Student: The target is a BON domain-containing protein from unclassified Bdellovibrionales, and the site spans a helix, neighbouring strands and loops. The design is a 73-residue minibinder.

Target: MKKTYTRLEINQMVRRNLQANCIDLTQVNYSSSLRTIRLYGRLVKNTGKDLVIKEIENIMRVLQAIPGIMDITFDLDNWNISAGSITPKGSKKKDEKKKEENAHKEPNTMPDDLE

Starting binder: SPRFSKEAYIRVIFAMDDFTLGQKRRLRRGILKAPEKELSAKDMERIFKRVFPKLGRENIELNVEEIISKIEQ

The predicted pose of the binder on its target:
């Protein structure tokens, strides 16, 4: 007899895992079926601190261990997660370096200079 | 289905460590603005969705269930 959890039970396990990792539960969403879990939105800590890759790996490991789950899809706004790769997305550039690199977004460099 | 006072919801929400202080304050404001004197789970779900519009229905339901469970403890 195989262990099966309801969608509600799976979602409760997901919530507990995220809570245990101090994740802001108002910015991440999750939905599940009997075999899949989808996380979407933003994966950020309640403290405002960024997650480190090891914390994301721990979240993944615990979710993958849920009986009956075959696949976990990450559709996050702030992380690229794929097979063997976890990288930040969107605001990866350092804030101070980002400001220097983004000086071109000021009106002084119009995007239509190529016309 | 059970209904609880606004004070009961607010007390439990502020005792939980699931939310930041700012999120707790936004929930309290939403609760206090509600016209009902006592709130059901459905009322709280509506308040949660208004305060945190990016949250999905399943996630809102789980948050409200957790709050109610703590009120009943």
């Amino acid at each position: 007899m195989k262990k099966t959890y309801t969608r509600l039970e799976i979602n409760q396990m997901v919530r507990r895992n995220l809570q245990a990792n101090c994740i802001d539960l108002t910015q991440v969403n999750y939905s599940s079926s009997l075999r899949t879990i989808r996380l979407y939105g933003r994966l950020v800590k309640n403290t405002g601190k960024d997650l480190v890759i090891k914390e994301i790996e721990n979240i993944m490991r615990v979710l993958q261990a849920i009986p009956g789950i075959m696949d976990i899809t990450f559709d996050l706004d702030n992380w690229n997660i794929s097979a063997g790769s976890i990288t930040p997305k969107g605001s990866k550039k350092k804030d101070e370096k980002k400001k220097e690199e983004n000086a071109h977004k000021e009106p002084n460099t119009m995007p239509d200079d190529l016309e | 289905s059970p209904r609880f006072s606004k004070e009961a919801y607010i007390r439990v929400i502020f005792a939980m460590d699931d939310f930041t202080l700012g999120q707790k304050r936004r929930l309290r404001r939403g609760i206090l603005k509600a016209p009902e004197k006592e709130l059901s789970a459905k009322d709280m779900e509506r308040i949660f969705k208004r305060v945190f519009p990016k949250l999905g229905r399943e996630n809102i339901e789980l948050n409200v269930e957790e709050i109610i469970s703590k009120i009943e403890q």

How do they meet?

Tutor: Every structure and binding change here is a model's prediction, with nothing measured. Binder Phe19, Gln23, Phe52 and Leu55 gather around target Thr26, while the backbones of binder Lys54 and Gly56 hydrogen-bond to target Asn29. The binder's fourth helix lies against target Asn11, Arg15 and Tyr30.

Student: Would ordering D17A with E58L give me a better binder?

Tutor: No, a far worse one is predicted. Binder Asp17 only grazes the target, but Glu58 forms a salt bridge with target Arg7 and a hydrogen bond with Asn11. Leucine can make neither, a plausible cause, though the variant has no reliable bound structure to inspect.

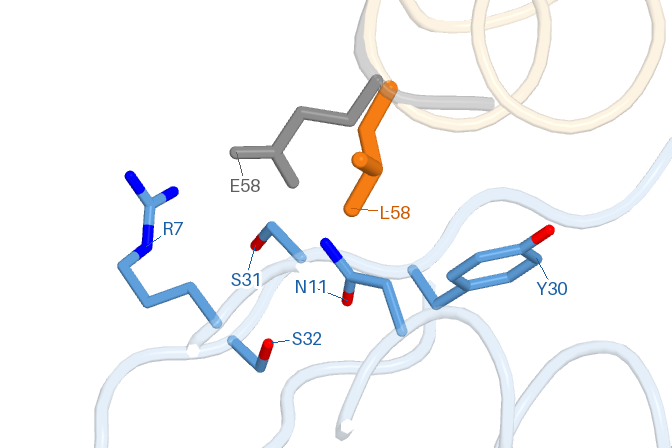
E58L is overlaid on the parent's pose, with the old side chain gray, the new one orange, and target residues including Arg7 and Asn11 blue. The close-ups each come from a single predicted structure, whose polar contacts are dashed; some don't hold up in repeat predictions, and the text doesn't count them.

Student: Rate L55K with N59K: helps, hurts, or neutral?

Tutor: It hurts predicted binding badly. Binder Leu55 rests on target Thr26, and binder Asn59 hydrogen-bonds to the backbone of target Tyr30. The variant cannot be placed confidently, but two lysines may suit this arginine-rich site poorly.

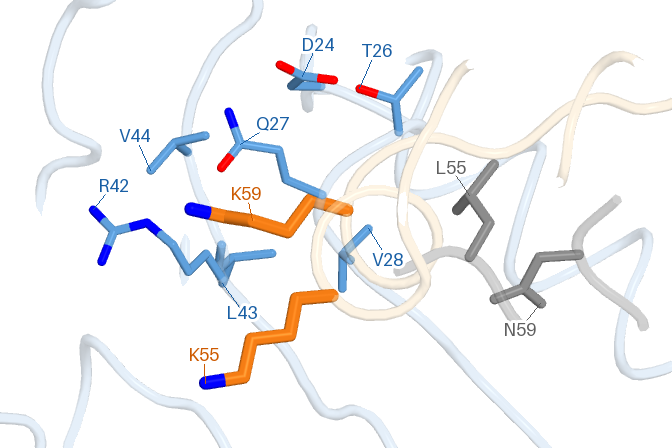
L55K and N59K are overlaid on the parent's pose near target Thr26, Gln27 and Arg42.

Student: How does predicted affinity change with L55R and E58D?

Tutor: Predicted affinity falls sharply, and the pose is uncertain. Arginine puts a charge where leucine meets target Thr26, while aspartate keeps glutamate's charge but may be too short to reach target Arg7. Either could be responsible.

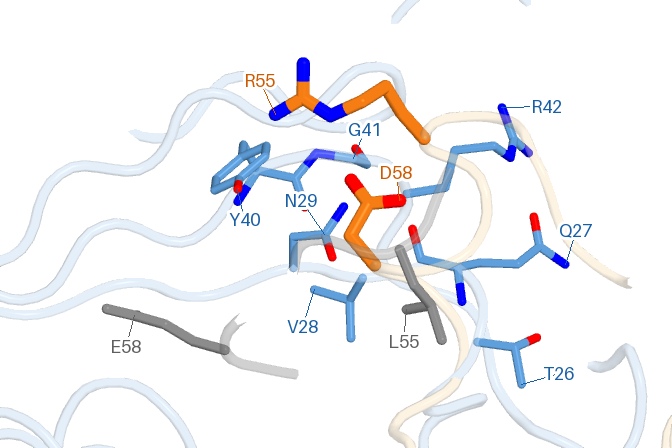
L55R and E58D are overlaid on the parent's pose near target Thr26, Asn29 and Tyr40.

Student: Which direction does binding move with T20S and L55H?

Tutor: Steeply downward in the model, with no dependable pose. In the parent, Thr20 leans on target Asn46 and Leu55 on target Thr26. Serine lacks a methyl group and histidine is more polar than leucine, so both contacts may suffer.

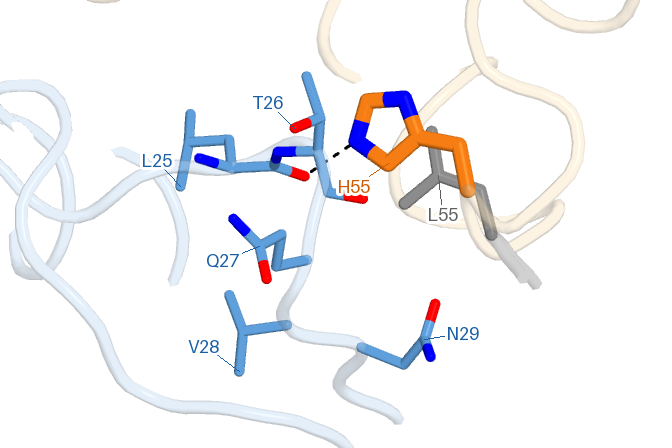
L55H is shown with target Leu25, Thr26 and Gln27.

Student: What happens when the binder carries D17N and D18N?

Tutor: Binding is expected to deteriorate greatly. Binder Asp17 makes little contact, but Asp18 pairs with target Arg15 and hydrogen-bonds to target Gln19. The amides keep roughly the same shape without the charge, suggesting lost attraction, although no trustworthy pose confirms it.

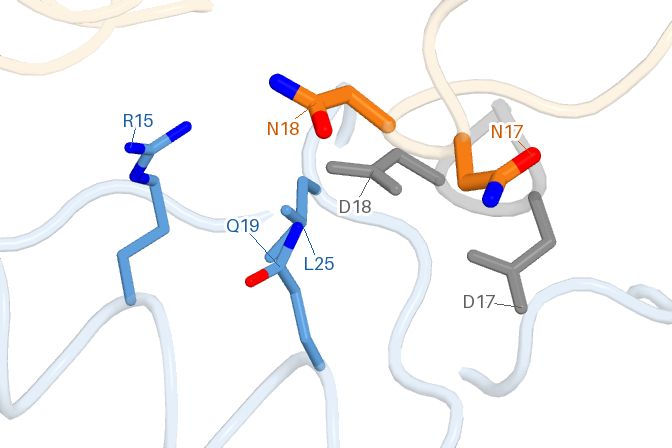
D17N and D18N are shown with target Arg15, Gln19 and Leu25.

Student: Do L62D and N63H strengthen or weaken the complex?

Tutor: They strengthen the predicted complex, and this becomes the parent. Binder Leu62 lies against target Asn11, Gln12 and Tyr30, a polar patch where Asp62 now hydrogen-bonds to Asn11. Binder His63 gives up asparagine's hydrogen bond to target Arg15, but the pose shifts and binder Glu66 gains a salt bridge to that arginine. An acid plausibly suits these surroundings, though the round cannot separate the substitutions.

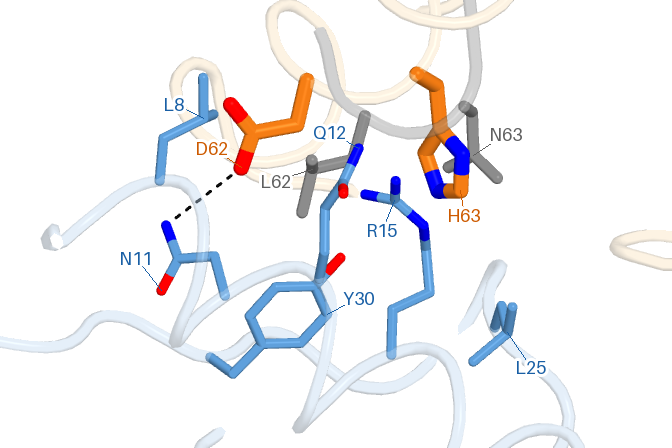
L62D and N63H are shown with target Asn11, Gln12, Arg15 and Tyr30.

Student: Would ordering K54R with G56S improve on what I have now?

Tutor: Yes, it is predicted to be a better binder, and both are carried forward. These loop positions keep their backbone hydrogen bonds to target Asn29. Binder Arg54 adds a hydrogen bond to target Gln27, though its charge still sits near target Arg42. Binder Ser56 adds packing and another hydrogen bond to Asn29, using a side chain glycine lacks. Either addition could help.

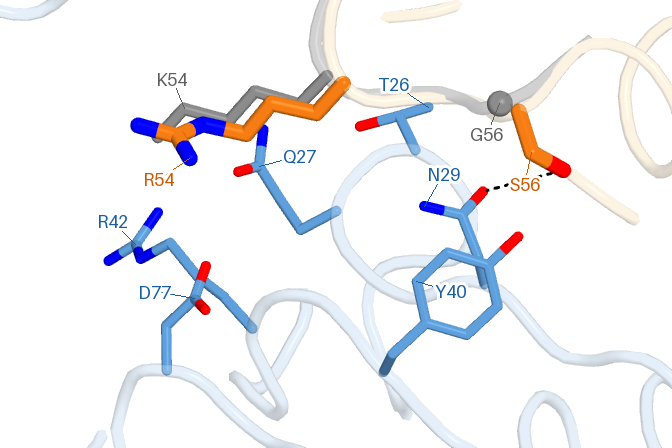
K54R and G56S are shown with target Gln27, Asn29 and Arg42.

Student: Does K33E with D62N help, hurt, or leave things neutral?

Tutor: It hurts severely in the prediction. Binder position 33 has no lasting target contact either way. In this parent, Asp62 bridges to target Arg7 and hydrogen-bonds to target Asn11, whereas asparagine merely brushes the surface. That points to the lost charge, without excluding K33E.

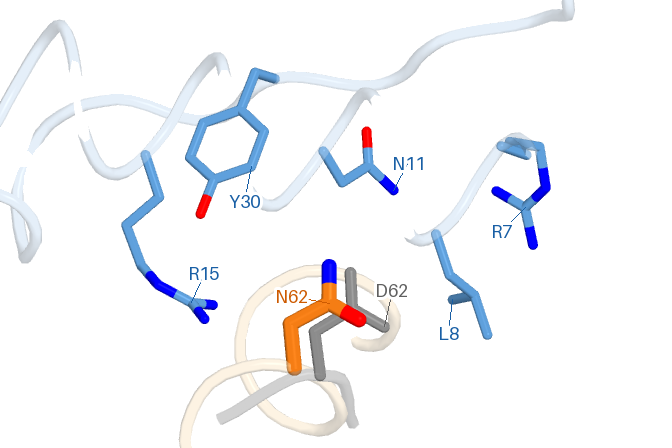
D62N is shown with target Arg7, Asn11 and Arg15.

Student: Describe the change in predicted affinity from E58N with K70I.

Tutor: Predicted affinity falls. Binder Glu58 has a salt bridge to target Arg7 and hydrogen bonds to target Asn11 and Ser31; the shorter, neutral asparagine keeps none. Binder position 70 makes no steady contact before or after, so E58N is the likelier cause.

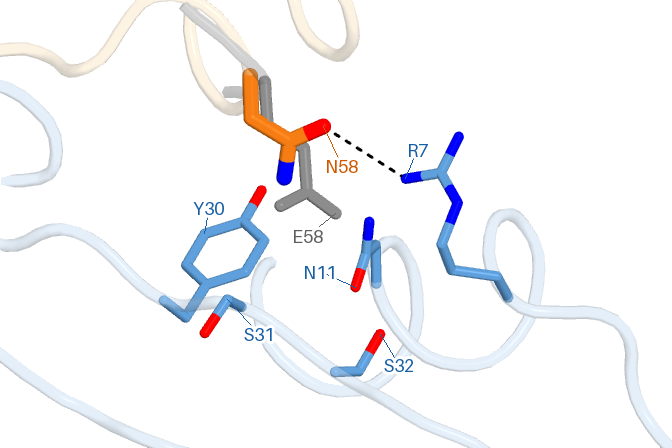
E58N is shown with target Arg7, Asn11 and Ser31.

Student: Which way does binding move with E66K?

Tutor: Downward, by the prediction. Binder Glu66 forms a salt bridge with target Arg15, and lysine puts a positive charge beside that same arginine. Attraction turning into repulsion is the natural reading of this single substitution.

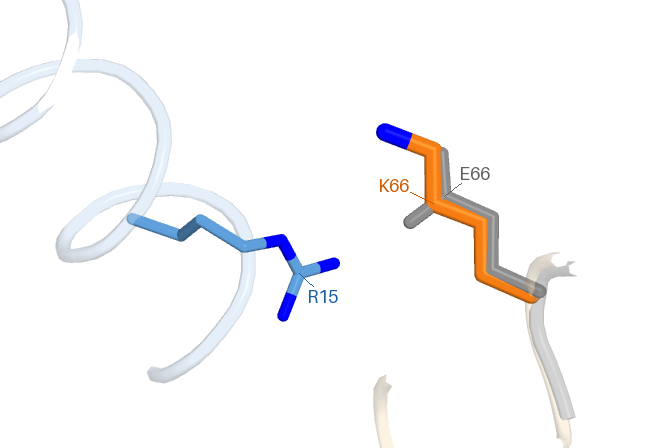
E66K is shown with target Arg15.

Student: What happens to binding with F52L?

Tutor: Modelled binding deteriorates sharply. Leucine still touches target Thr26, but the pose shifts. Hydrogen bonds from binder Asp17, Gln23 and Arg54 to target Gln19, Asp24 and Gln27, respectively, disappear, while binder Asp18 gains contacts with target Gln19 and Leu25. The aromatic ring may help hold the surrounding interface in position.

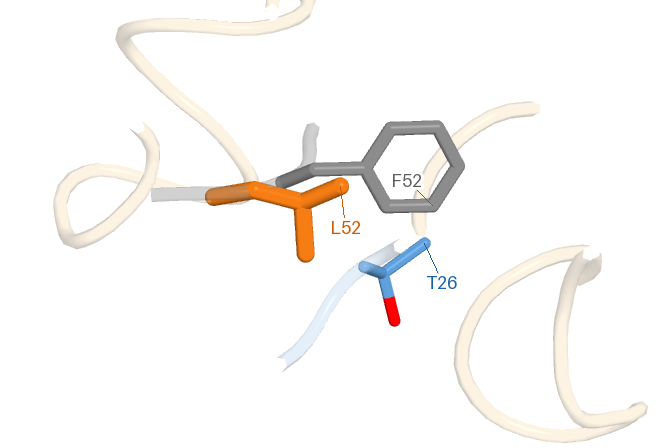
F52L is shown with target Thr26.

Student: Do F52P and S56D strengthen or weaken the complex?

Tutor: They are predicted to weaken it greatly, leaving no reliable pose. Proline removes the ring beside target Thr26 and constrains the binder's loop, while aspartate brings a charge where serine hydrogen-bonds to target Asn29. Either might disturb the fit.

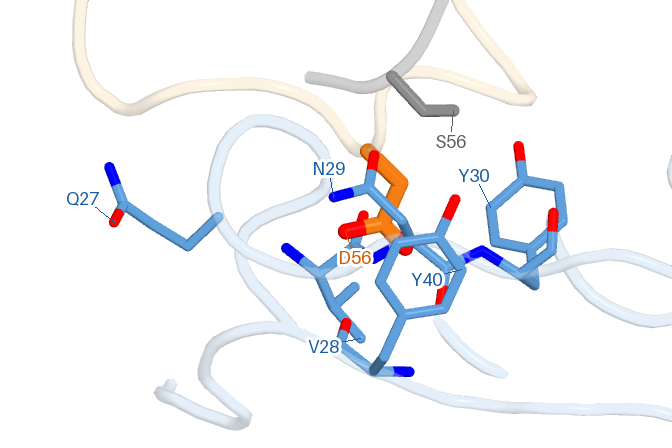
S56D is overlaid on the parent's pose near target Asn29 and Tyr40.

Student: Would ordering S56L give me a better binder?

Tutor: No, the model expects a worse one. Leucine keeps the backbone hydrogen bond and packing with target Asn29 but loses the hydroxyl's bond. Binder Glu58 also loses its hydrogen bonds to target Asn11 and Ser31. A new salt bridge from binder Arg54 to target Asp77 apparently fails to compensate.

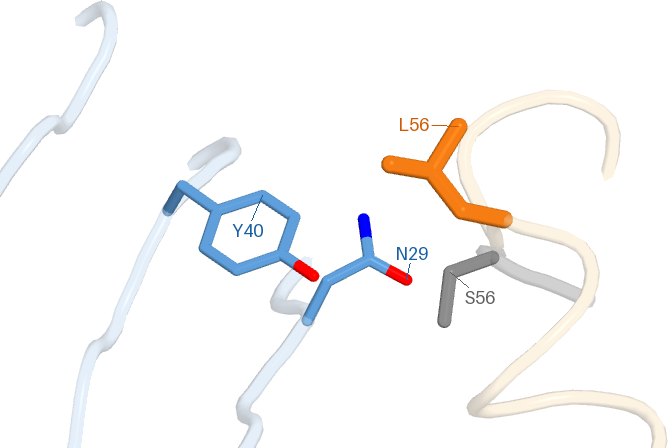
S56L is shown with target Asn29 and Tyr40.

Student: How would you rate D17Q with E58I?

Tutor: It hurts predicted binding. Binder position 17 loses its backbone hydrogen bond to target Gln19, and Ile58 only skims target Arg7, Asn11 and Tyr30, giving up glutamate's salt bridge and hydrogen bonds. Both losses may outweigh the new contact between binder His63 and target Leu25.

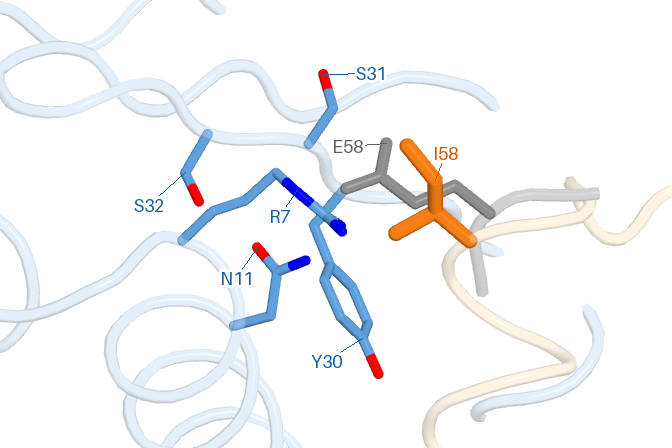
E58I is shown with target Arg7, Asn11 and Tyr30.

Student: What do R25Y and R28E do to predicted affinity?

Tutor: Predicted affinity holds about steady, so the parent stays. Both positions are on the binder's second helix and have no persistent target contact before or after, which probably explains why even a charge reversal is tolerated.

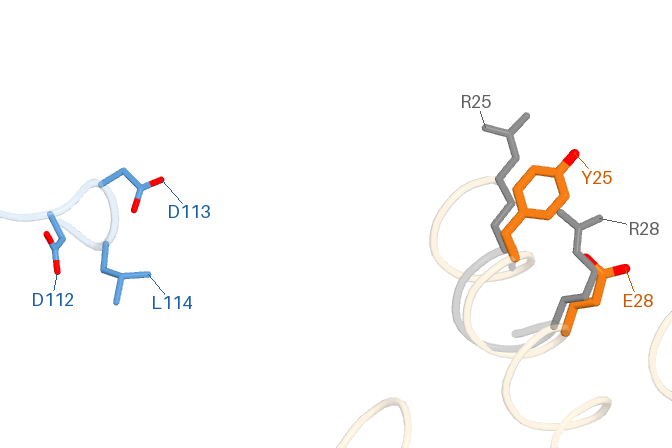
R25Y and R28E are shown with target Asp112, Asp113 and Leu114.

Student: Which direction does binding move with N59T?

Tutor: Upward in the model, making this the parent. Binder Thr59 preserves the packing against target Asn29 and Tyr30 and the bond to Tyr30's backbone, and adds a hydrogen bond to Asn29. Binder Ser56 also gains a hydrogen bond and packing with target Tyr40, though binder Glu58 loses its bond to target Asn11. A compact side chain with a hydroxyl seems to fit this strand well.

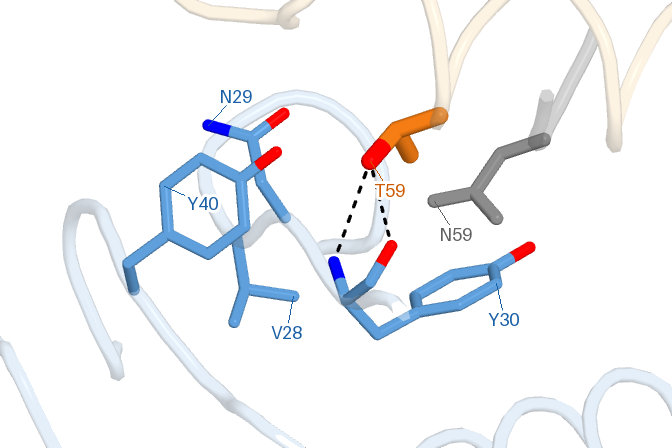
N59T is shown with target Asn29, Tyr30 and Tyr40.

Student: What happens when the binder carries S56R?

Tutor: Binding is predicted to stay about level, and the parent keeps serine. Arginine loses the side-chain hydrogen bonds to target Asn29 and Tyr40, but lies against both and retains the backbone bond. So neither bulk nor the missing hydroxyl alone explains leucine's result; polarity or the different parent may matter.

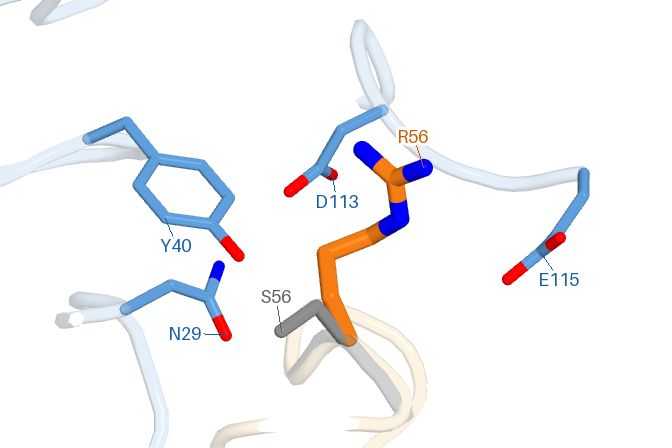
S56R is shown near target Asn29 and Tyr40, with the parent overlaid on the new pose.

Student: Do T59H and E65N strengthen or weaken the complex?

Tutor: They weaken the modelled complex greatly. Binder His59 hydrogen-bonds to target Val28, Asn29 and Tyr30, but loses threonine's packing on Asn29 and its bond to Tyr30's backbone. Binder position 65 leaves target Leu8, and binder Asp62 loses a salt bridge to target Arg15. The larger ring may unsettle its neighbours, although E65N could share the blame.

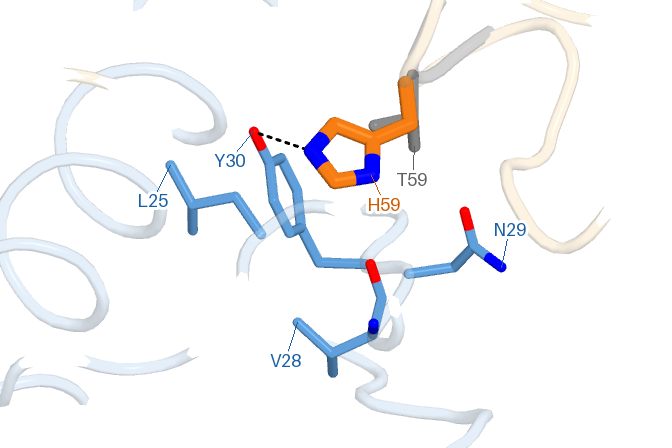
T59H is shown near target Val28, Asn29 and Tyr30, with the parent overlaid on the new pose.

Student: Would ordering R54E with L55F give me a better binder?

Tutor: No, a far worse one is predicted, with no dependable pose. Glutamate might relieve repulsion from target Arg42, but could sacrifice binder Arg54's packing against it and target Gln27. Phenylalanine may be too bulky for leucine's place on target Thr26. The contacts cannot settle which matters.

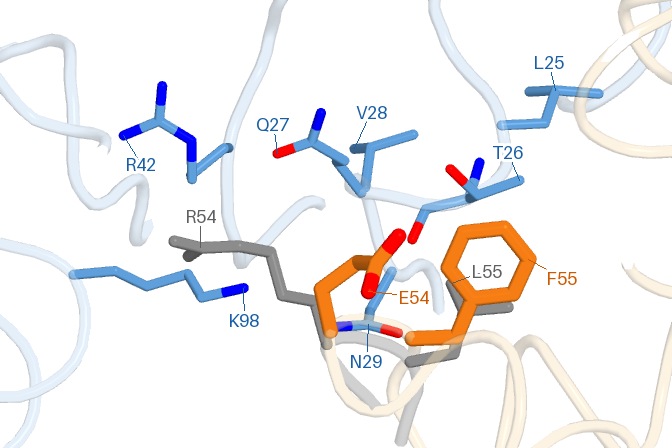
R54E and L55F are overlaid on the parent's pose near target Thr26, Gln27 and Arg42.

Student: Which design comes out best overall?

Tutor: The one carrying K54R, G56S, N59T, L62D and N63H. It is predicted to bind far better than the start, with a confidently modelled interface.

Final binder: SPRFSKEAYIRVIFAMDDFTLGQKRRLRRGILKAPEKELSAKDMERIFKRVFPRLSRETIEDHVEEIISKIEQ

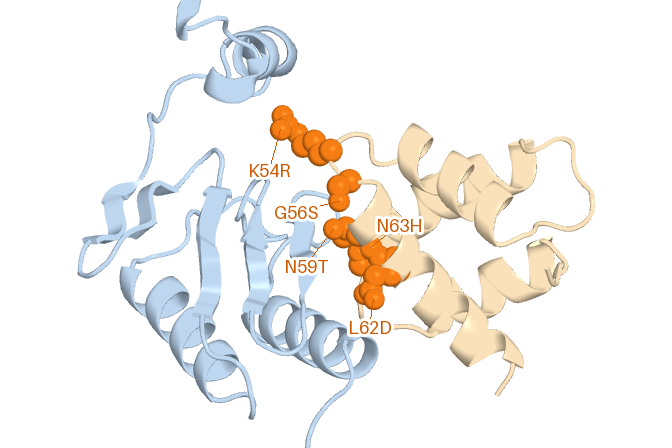
The final complex shows the target in pale blue and the binder in pale orange, with side chains that differ from the start as orange spheres.

Student: What does this target want from a binder?

Tutor: The predictions favor acids facing the target's positively charged helix. In the final design, binder Asp18, Asp62 and Glu66 all pair with target Arg15, and Asp18 also reaches target Arg16. They favor keeping binder Glu58 too, which ends up against target Ser31 and Tyr40, though its replacements all come with a second substitution.

Around target Thr26, they favor hydrophobic packing from binder Phe52 and Leu55, alongside the unvaried Phe19. Leucine is a poor stand-in for Phe52, while the case for Leu55 rests on paired substitutions.

Along target Asn29, Tyr30 and Tyr40, they favor backbone hydrogen bonds from binder positions 54 and 56, threonine at 59, and serine or arginine at 56. They argue against leucine at 56, neutralizing or reversing the interface acids, and probably against large side chains at 59 or charged ones at 55.